Q: How can an antibody grip a helical surface where lysines, arginine and carboxylates lie among aromatic and aliphatic side chains? It has to cover the oily groups without burying charges that lack partners. The target is a NifU family protein from Erysipelotrichaceae, possibly a single domain, and the binder is an Fv.

Target: MNEKKVEKVLDKIRPYIQRDGGDVTLDHLQDDIAYVRFHGACVGCMSLDATFYGGIRDLLLEELPQLRDVRIISDNMY

Starting design: VH: EVQLEQSGAELMKPGASVKISCKATGYTSAASMIEWIKQRPGHSLEWIGEIILGLKAEYYNEKVKGKVTFTADASSNTAYMQLSSLTSEDSAVYYCARLIGSNEYWGQGTTLTVSS VL: DIELTQSPATLSVTPGDSVSLSCRASQSIDDDLHWYQQKSHESPRLLIKYATELASGIPSRFSGSGSGTDFTLSINSVETEDFGVYFCQQDGRPPHTFGGGTKLDIK

Predicted complex (target, then binder):
Amino acid sequence: MNEKKVEKVLDKIRPYIQRDGGDVTLDHLQDDIAYVRFHGACVGCMSLDATFYGGIRDLLLEELPQLRDVRIISDNMY
Amino acid sequence: EVQLEQSGAELMKPGASVKISCKATGYTSAASMIEWIKQRPGHSLEWIGEIILGLKAEYYNEKVKGKVTFTADASSNTAYMQLSSLTSEDSAVYYCARLIGSNEYWGQGTTLTVSS
Amino acid sequence: DIELTQSPATLSVTPGDSVSLSCRASQSIDDDLHWYQQKSHESPRLLIKYATELASGIPSRFSGSGSGTDFTLSINSVETEDFGVYFCQQDGRPPHTFGGGTKLDIK
């Protein structure tokens, strides 16, 4: 698995996050686990809760079957 | 194997509304991105927009603002597109598709004919 | 919106000829350019993804090149099943857009 393929899938969801003033980035890829970070003071303009993050995780795993897992890091999760 | 099955052809009068369905089978995840594409006879493909099933995430082409509404039923893995205030310009084949990631899938198309 | 301009609009060839189809983007889209084939009364079929990557099950006589704004689909030794319309499509920036198409006709 390479980071470019993960970034291509993230690019498809990034506009949804950016229209609400946030951003999403691939933090790193380790042992076929993608660590994805959400940014921005206004990320909460969408209902960014466990259900939303779980949906993003499921989308990435479906589109990138070589991934073992996706772990989401959010500045706003606390 | 993933398949996208669309509802059947529609014959409608101007001013009416219509709802086209796209049922995804063979998926293991409810969070799938479904795109909608319009093709008038003899014309190129026109992207209408997309919805991520299982999320409140929709994106519309600005050109279809007020014409098109996306909805979804995550429990049945079905996306819907509603067109309102139909005119002859809405006569086209409408496709649902999944065009993201490593795989590409298209529905069979739904022909909409709007005539008086 | 990113405009994709395809040329030529129609290309008439004999089976066995080699051809190149052009797609030009109004601004840089890196490699977020995909090529589709559509035959009469059928859904489009993906040929090339990300400018250069041959899609699964597509014959190796198809190839793609380019990056940024200028992209080319090449067919080496056209076969009779290759006749139809070819579209480029970008998904790097919404709204996603398609080119106007190039019709590949038998001469």

A: All structures and outcomes discussed here are computed predictions, not experimental findings. Binder residues carry H: or L: for the heavy or light chain, target residues have no prefix, and numbering is sequential along each chain.

Q: What does H:I100T do in CDR-H3?

A: Predicted binding is essentially unchanged, so the starting sequence remains the working design. Threonine keeps isoleucine's packing against K12 and E63 and adds a hydrogen bond to E63. Its similar branched shape may be enough to fill the role.

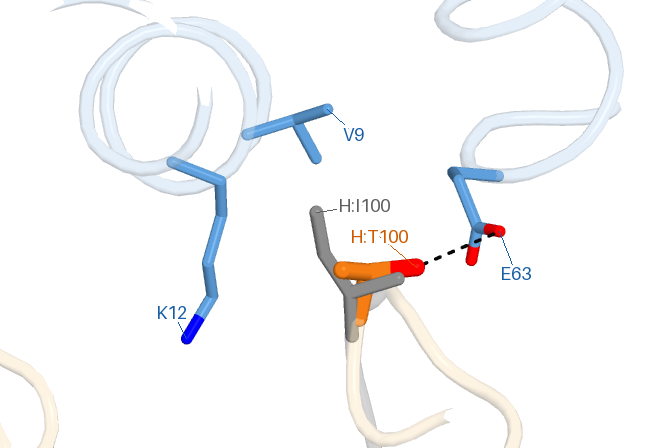
H:I100T, with the old side chain gray, the new one orange, and target residues V9, K12 and E63 blue. In every panel, a dashed line is a polar contact in that particular model; the text follows the consensus of the predictions, so the two can differ.

Q: And H:I100R/L:D91I?

A: This mutant is expected to be a far weaker binder. No reliable pose emerges, so its contacts are unknown. Plausibly, it is costly to remove the salt bridge from L:D91 in CDR-L3 to K12 while adding positive charge near that lysine.

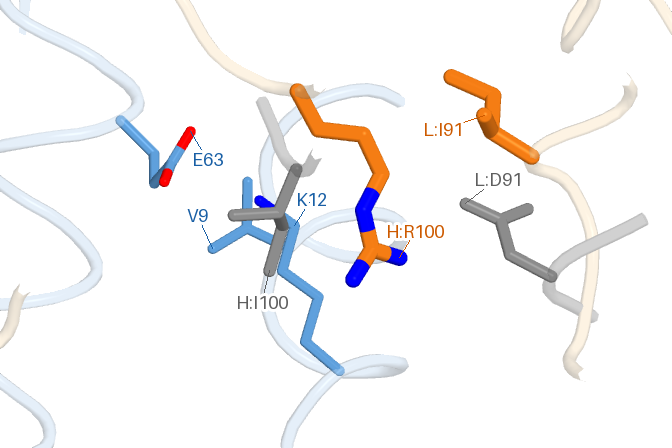
H:I100R/L:D91I beside V9, K12 and E63.

Q: What about L:D91E?

A: It is predicted to be neutral and is not kept. Glutamate gives up aspartate's packing and backbone hydrogen bond with K12 but preserves the salt bridge, suggesting that charge matters more than length.

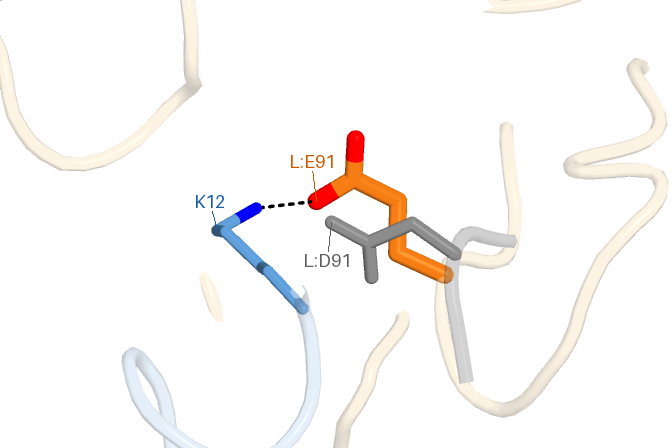
L:D91E next to K12.

Q: How does H:M33I/H:E58S fare?

A: Predicted binding is improved, and this becomes the working design. H:I33 in CDR-H1 still rests on K12, and H:S58 in CDR-H2 retains the backbone hydrogen bond to R19. The pose shifts: H:Y27 and H:S29 form hydrogen bonds to D58 and the G55 backbone, while H:R98 and H:I100 lose contacts with E63. Neither mutation can be credited alone.

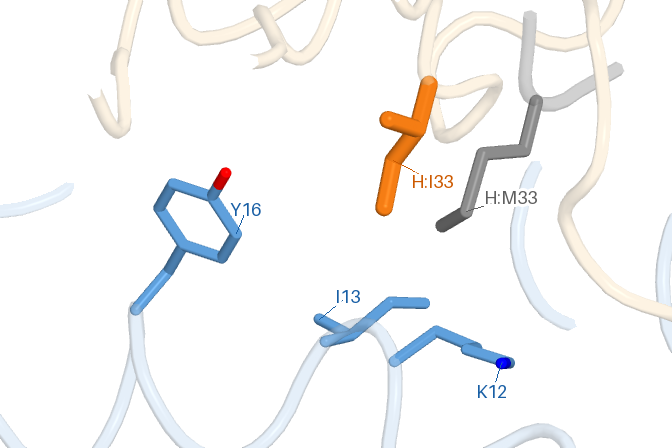
H:M33I with K12, I13 and Y16.

Q: What happens with H:L55N/H:A57V in CDR-H2?

A: The pair is predicted to be deleterious. Leucine lies against M46, L48 and F52, whereas asparagine reaches only F52; valine, like alanine, touches Y16. Lost hydrophobic coverage is a likely cause, though valine's bulk may contribute.

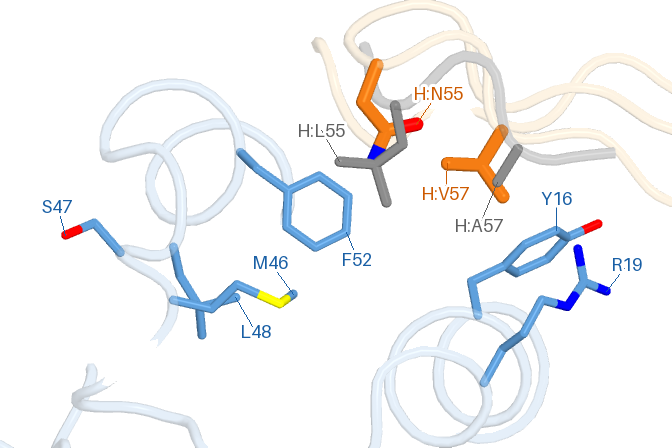
H:L55N/H:A57V among Y16, M46, L48 and F52.

Q: And H:I100R by itself?

A: Predicted binding is reduced. In the working design, isoleucine nestles against K12, I13 and L59. Arginine touches K12 and hydrogen-bonds to its backbone but leaves the aliphatic pair, apparently a poor exchange.

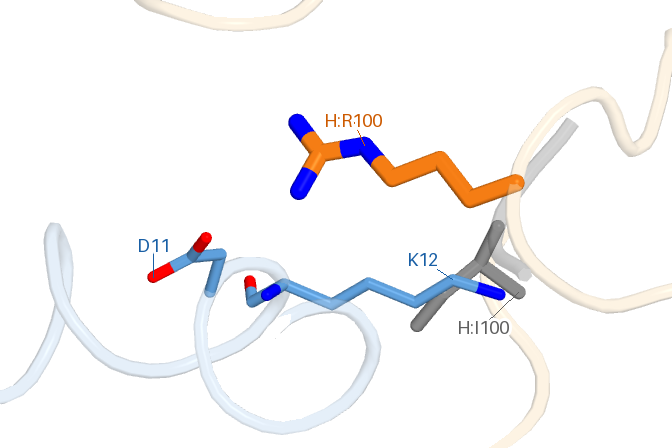
H:I100R near D11 and K12, with the old binder laid onto the new pose.

Q: What does H:I100R/L:D91I do on this working design?

A: It is predicted to be severely harmful, and no dependable pose is found. The drop exceeds that for H:I100R alone, which suggests that the L:D91 salt bridge to K12 matters, at least with arginine nearby.

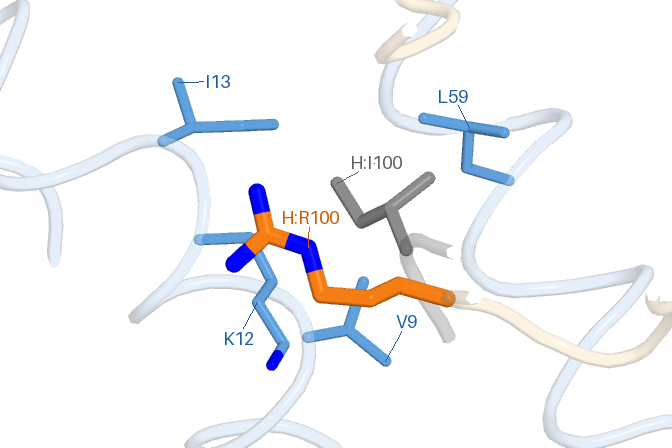
H:I100R near K12, I13 and L59, with the mutant laid onto the earlier pose.

Q: How about H:G54I in CDR-H2?

A: A weaker binder is expected. Glycine has no stable target contact, while isoleucine meets G55. The pose shifts, however, and H:Y27 and H:S29 lose their hydrogen bonds to D58 and G55. The loop may need glycine's small size or flexibility.

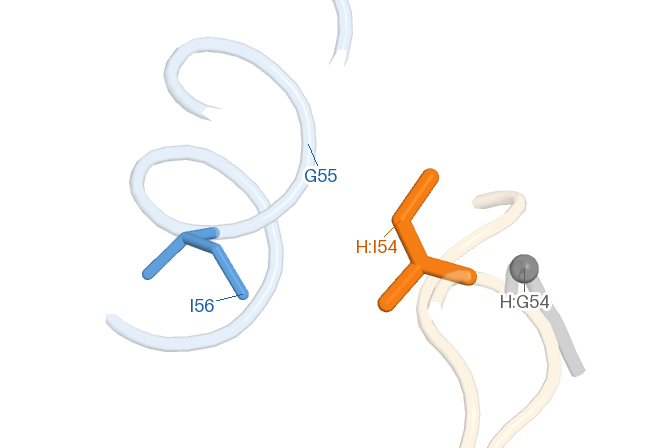
H:G54I by G55 and I56, with the old binder laid onto the new pose.

Q: What comes of H:A31E/L:D32W?

A: Predicted binding is sharply reduced, with no trustworthy pose to inspect. Beforehand, H:A31 in CDR-H1 fits against F52, G55 and I56, and L:D32 in CDR-L1 forms a salt bridge with K8. A carboxylate in that nonpolar patch or an oversized tryptophan could be responsible.

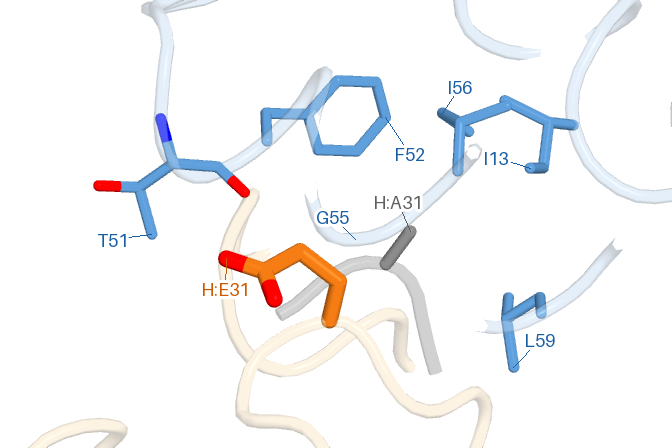
H:A31E near F52, G55 and I56, with the mutant laid onto the earlier pose.

Q: And H:A57Y?

A: This mutation is predicted to be harmful. Tyrosine keeps alanine's contact with Y16 and adds a hydrogen bond to D20, but the binder moves and CDR-H1 loses its hydrogen bonds to D58 and G55. Making room for the ring seems to cost more than it earns.

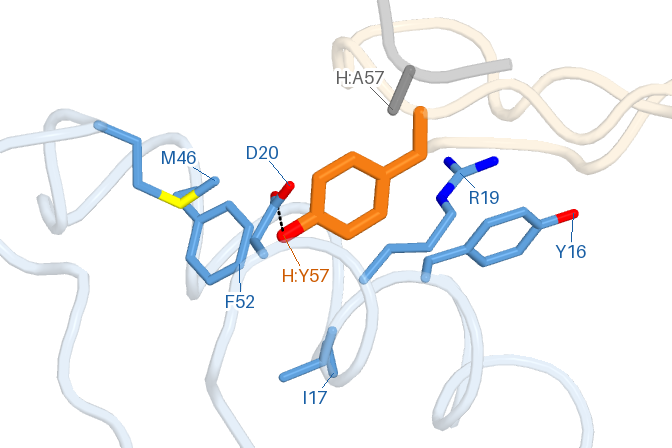
H:A57Y with Y16, R19 and D20.

Q: What does L:D32Y do?

A: It is predicted to be beneficial and joins the working design. The salt bridge to K8 gives way to packing on K8 and D11, plus a hydrogen bond to D11. Tyrosine probably suits these charged residues because its ring covers their carbon segments while its hydroxyl offers a polar partner. The pose also shifts, bringing H:A31 and H:I33 onto L59. The CDR-H1 hydrogen bonds to D58 and G55 vanish here too, so their loss cannot fully explain earlier setbacks.

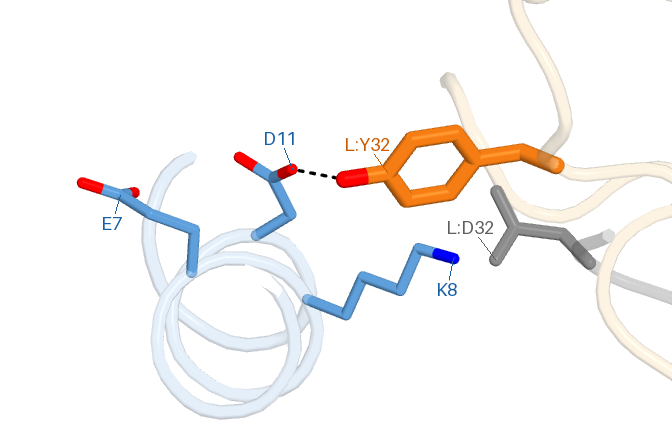
L:D32Y alongside E7, K8 and D11.

Q: What about H:S32T in CDR-H1?

A: It is predicted to be harmless but is not adopted. Serine only grazes E62 and threonine makes no lasting contact, so little appears to be at stake.

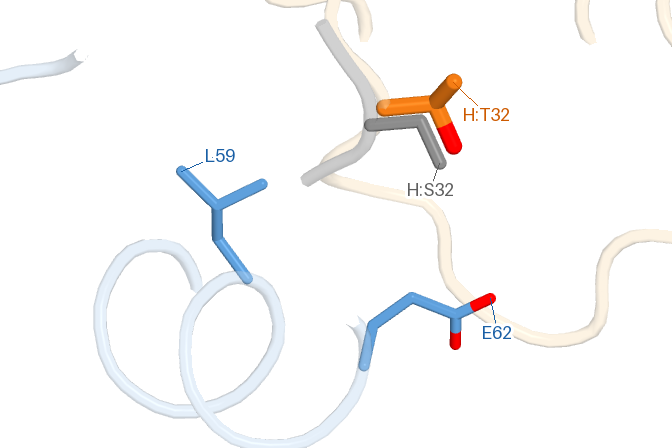
H:S32T with L59 and E62.

Q: And its neighbour, H:I33H?

A: Predicted binding is reduced. Isoleucine packs against L59, whereas histidine hardly reaches it, and H:A31 comes away from D58 and L59. A flat, polar ring is probably a poorer match for that leucine.

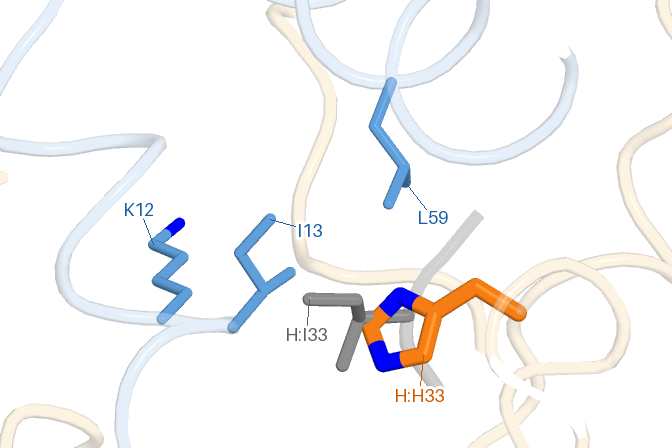
H:I33H near K12, I13 and L59.

Q: How does H:I52Y/H:Y59V fare in CDR-H2?

A: The mutant is expected to be a much weaker binder. Both positions still touch Y16, and H:Y52 adds a hydrogen bond to the G55 backbone, but valine lacks the reach of H:Y59 to P15 and R19. L:P94 also leaves P15. Lost coverage, crowding by the new ring, or both may be to blame.

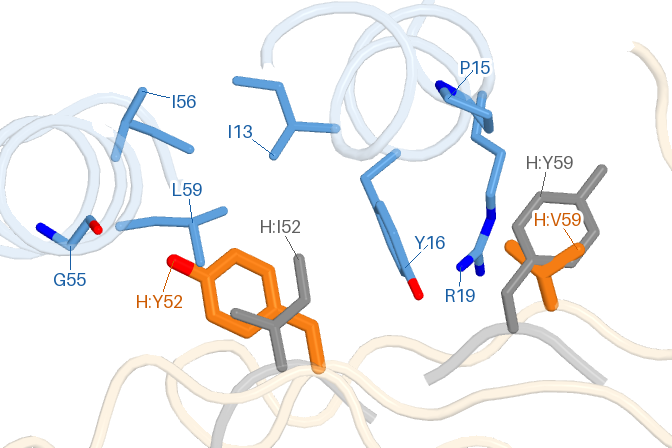
H:I52Y/H:Y59V among P15, Y16, R19 and G55.

Q: What happens with H:I52E?

A: It is predicted to be strongly deleterious. Glutamate lies against Y16 as isoleucine does, so that contact does not explain the drop. Partly burying a charge may be the cost, and H:A31 and H:I33 also slip off L59.

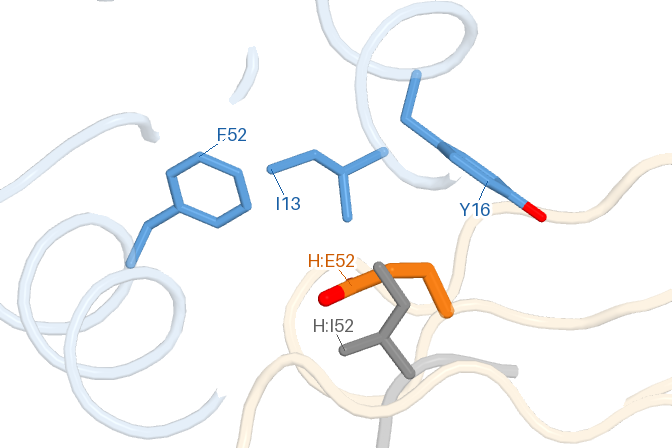
H:I52E beside I13, Y16 and F52.

Q: And H:L55Y?

A: Expect a weaker binder. Tyrosine retains leucine's contact with F52 and hydrogen-bonds to that residue's backbone, but H:A31 and H:I33 lose L59. The larger side chain may unsettle neighbouring packing.

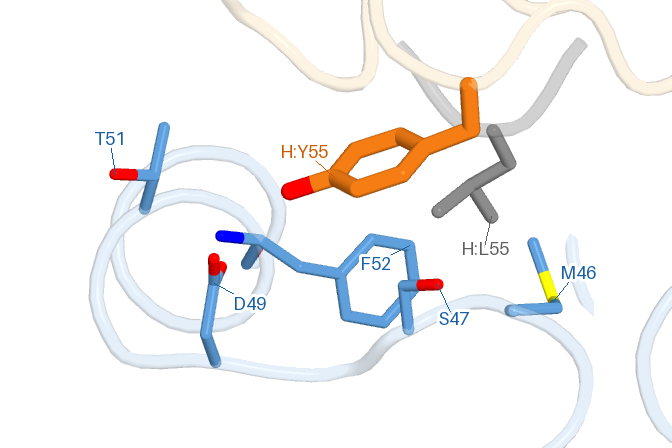
H:L55Y near M46, T51 and F52, with the old binder laid onto the new pose.

Q: What does H:G101R do in CDR-H3?

A: It is predicted to be helpful and enters the working design. Arginine preserves glycine's backbone hydrogen bond to E63 and engages E62 through packing, a salt bridge and a hydrogen bond to its backbone. H:R98 loses its salt bridges to E62 and E63, so the gain may reflect a better-placed positive charge.

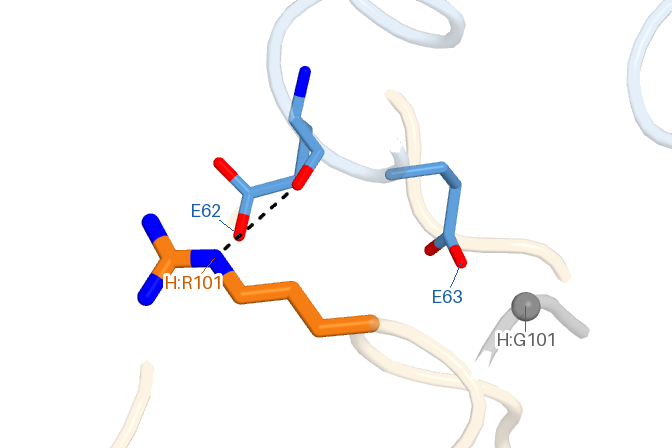
H:G101R by E62 and E63, with the old binder laid onto the new pose.

Q: Which design comes out best overall?

A: The one carrying H:M33I/H:E58S/H:G101R/L:D32Y. Its predicted binding is greatly improved over the start, although confidence in the modelled interface is only moderate.

Final design: VH: EVQLEQSGAELMKPGASVKISCKATGYTSAASIIEWIKQRPGHSLEWIGEIILGLKASYYNEKVKGKVTFTADASSNTAYMQLSSLTSEDSAVYYCARLIRSNEYWGQGTTLTVSS VL: DIELTQSPATLSVTPGDSVSLSCRASQSIDDYLHWYQQKSHESPRLLIKYATELASGIPSRFSGSGSGTDFTLSINSVETEDFGVYFCQQDGRPPHTFGGGTKLDIK

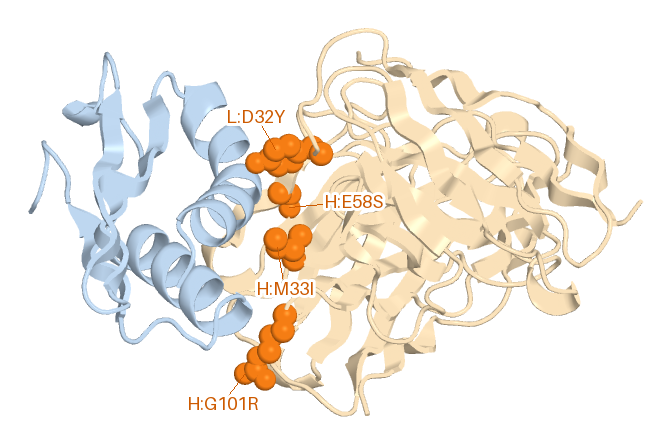
The final complex, with the target pale blue, the binder pale orange and the changed side chains as orange spheres.

Q: So what does this target want from a binder?

A: The predictions favor modest nonpolar side chains over the hydrophobic surface: H:A31 and H:I33 on L59, H:I52 and H:A57 on Y16, and H:L55 on F52 and I56. H:Y59 spans P15, Y16 and R19, though its contribution is never isolated. For the charged residues, they favor a carboxylate at L:91 facing K12, tyrosine at L:32 across K8 and D11, and arginine at H:101 against E62.

They argue against glutamate at H:52, arginine at H:100, histidine at H:33, and extra bulk at H:54, H:55 or H:57. An added hydrogen bond is not enough to improve predicted binding here when the surrounding packing suffers.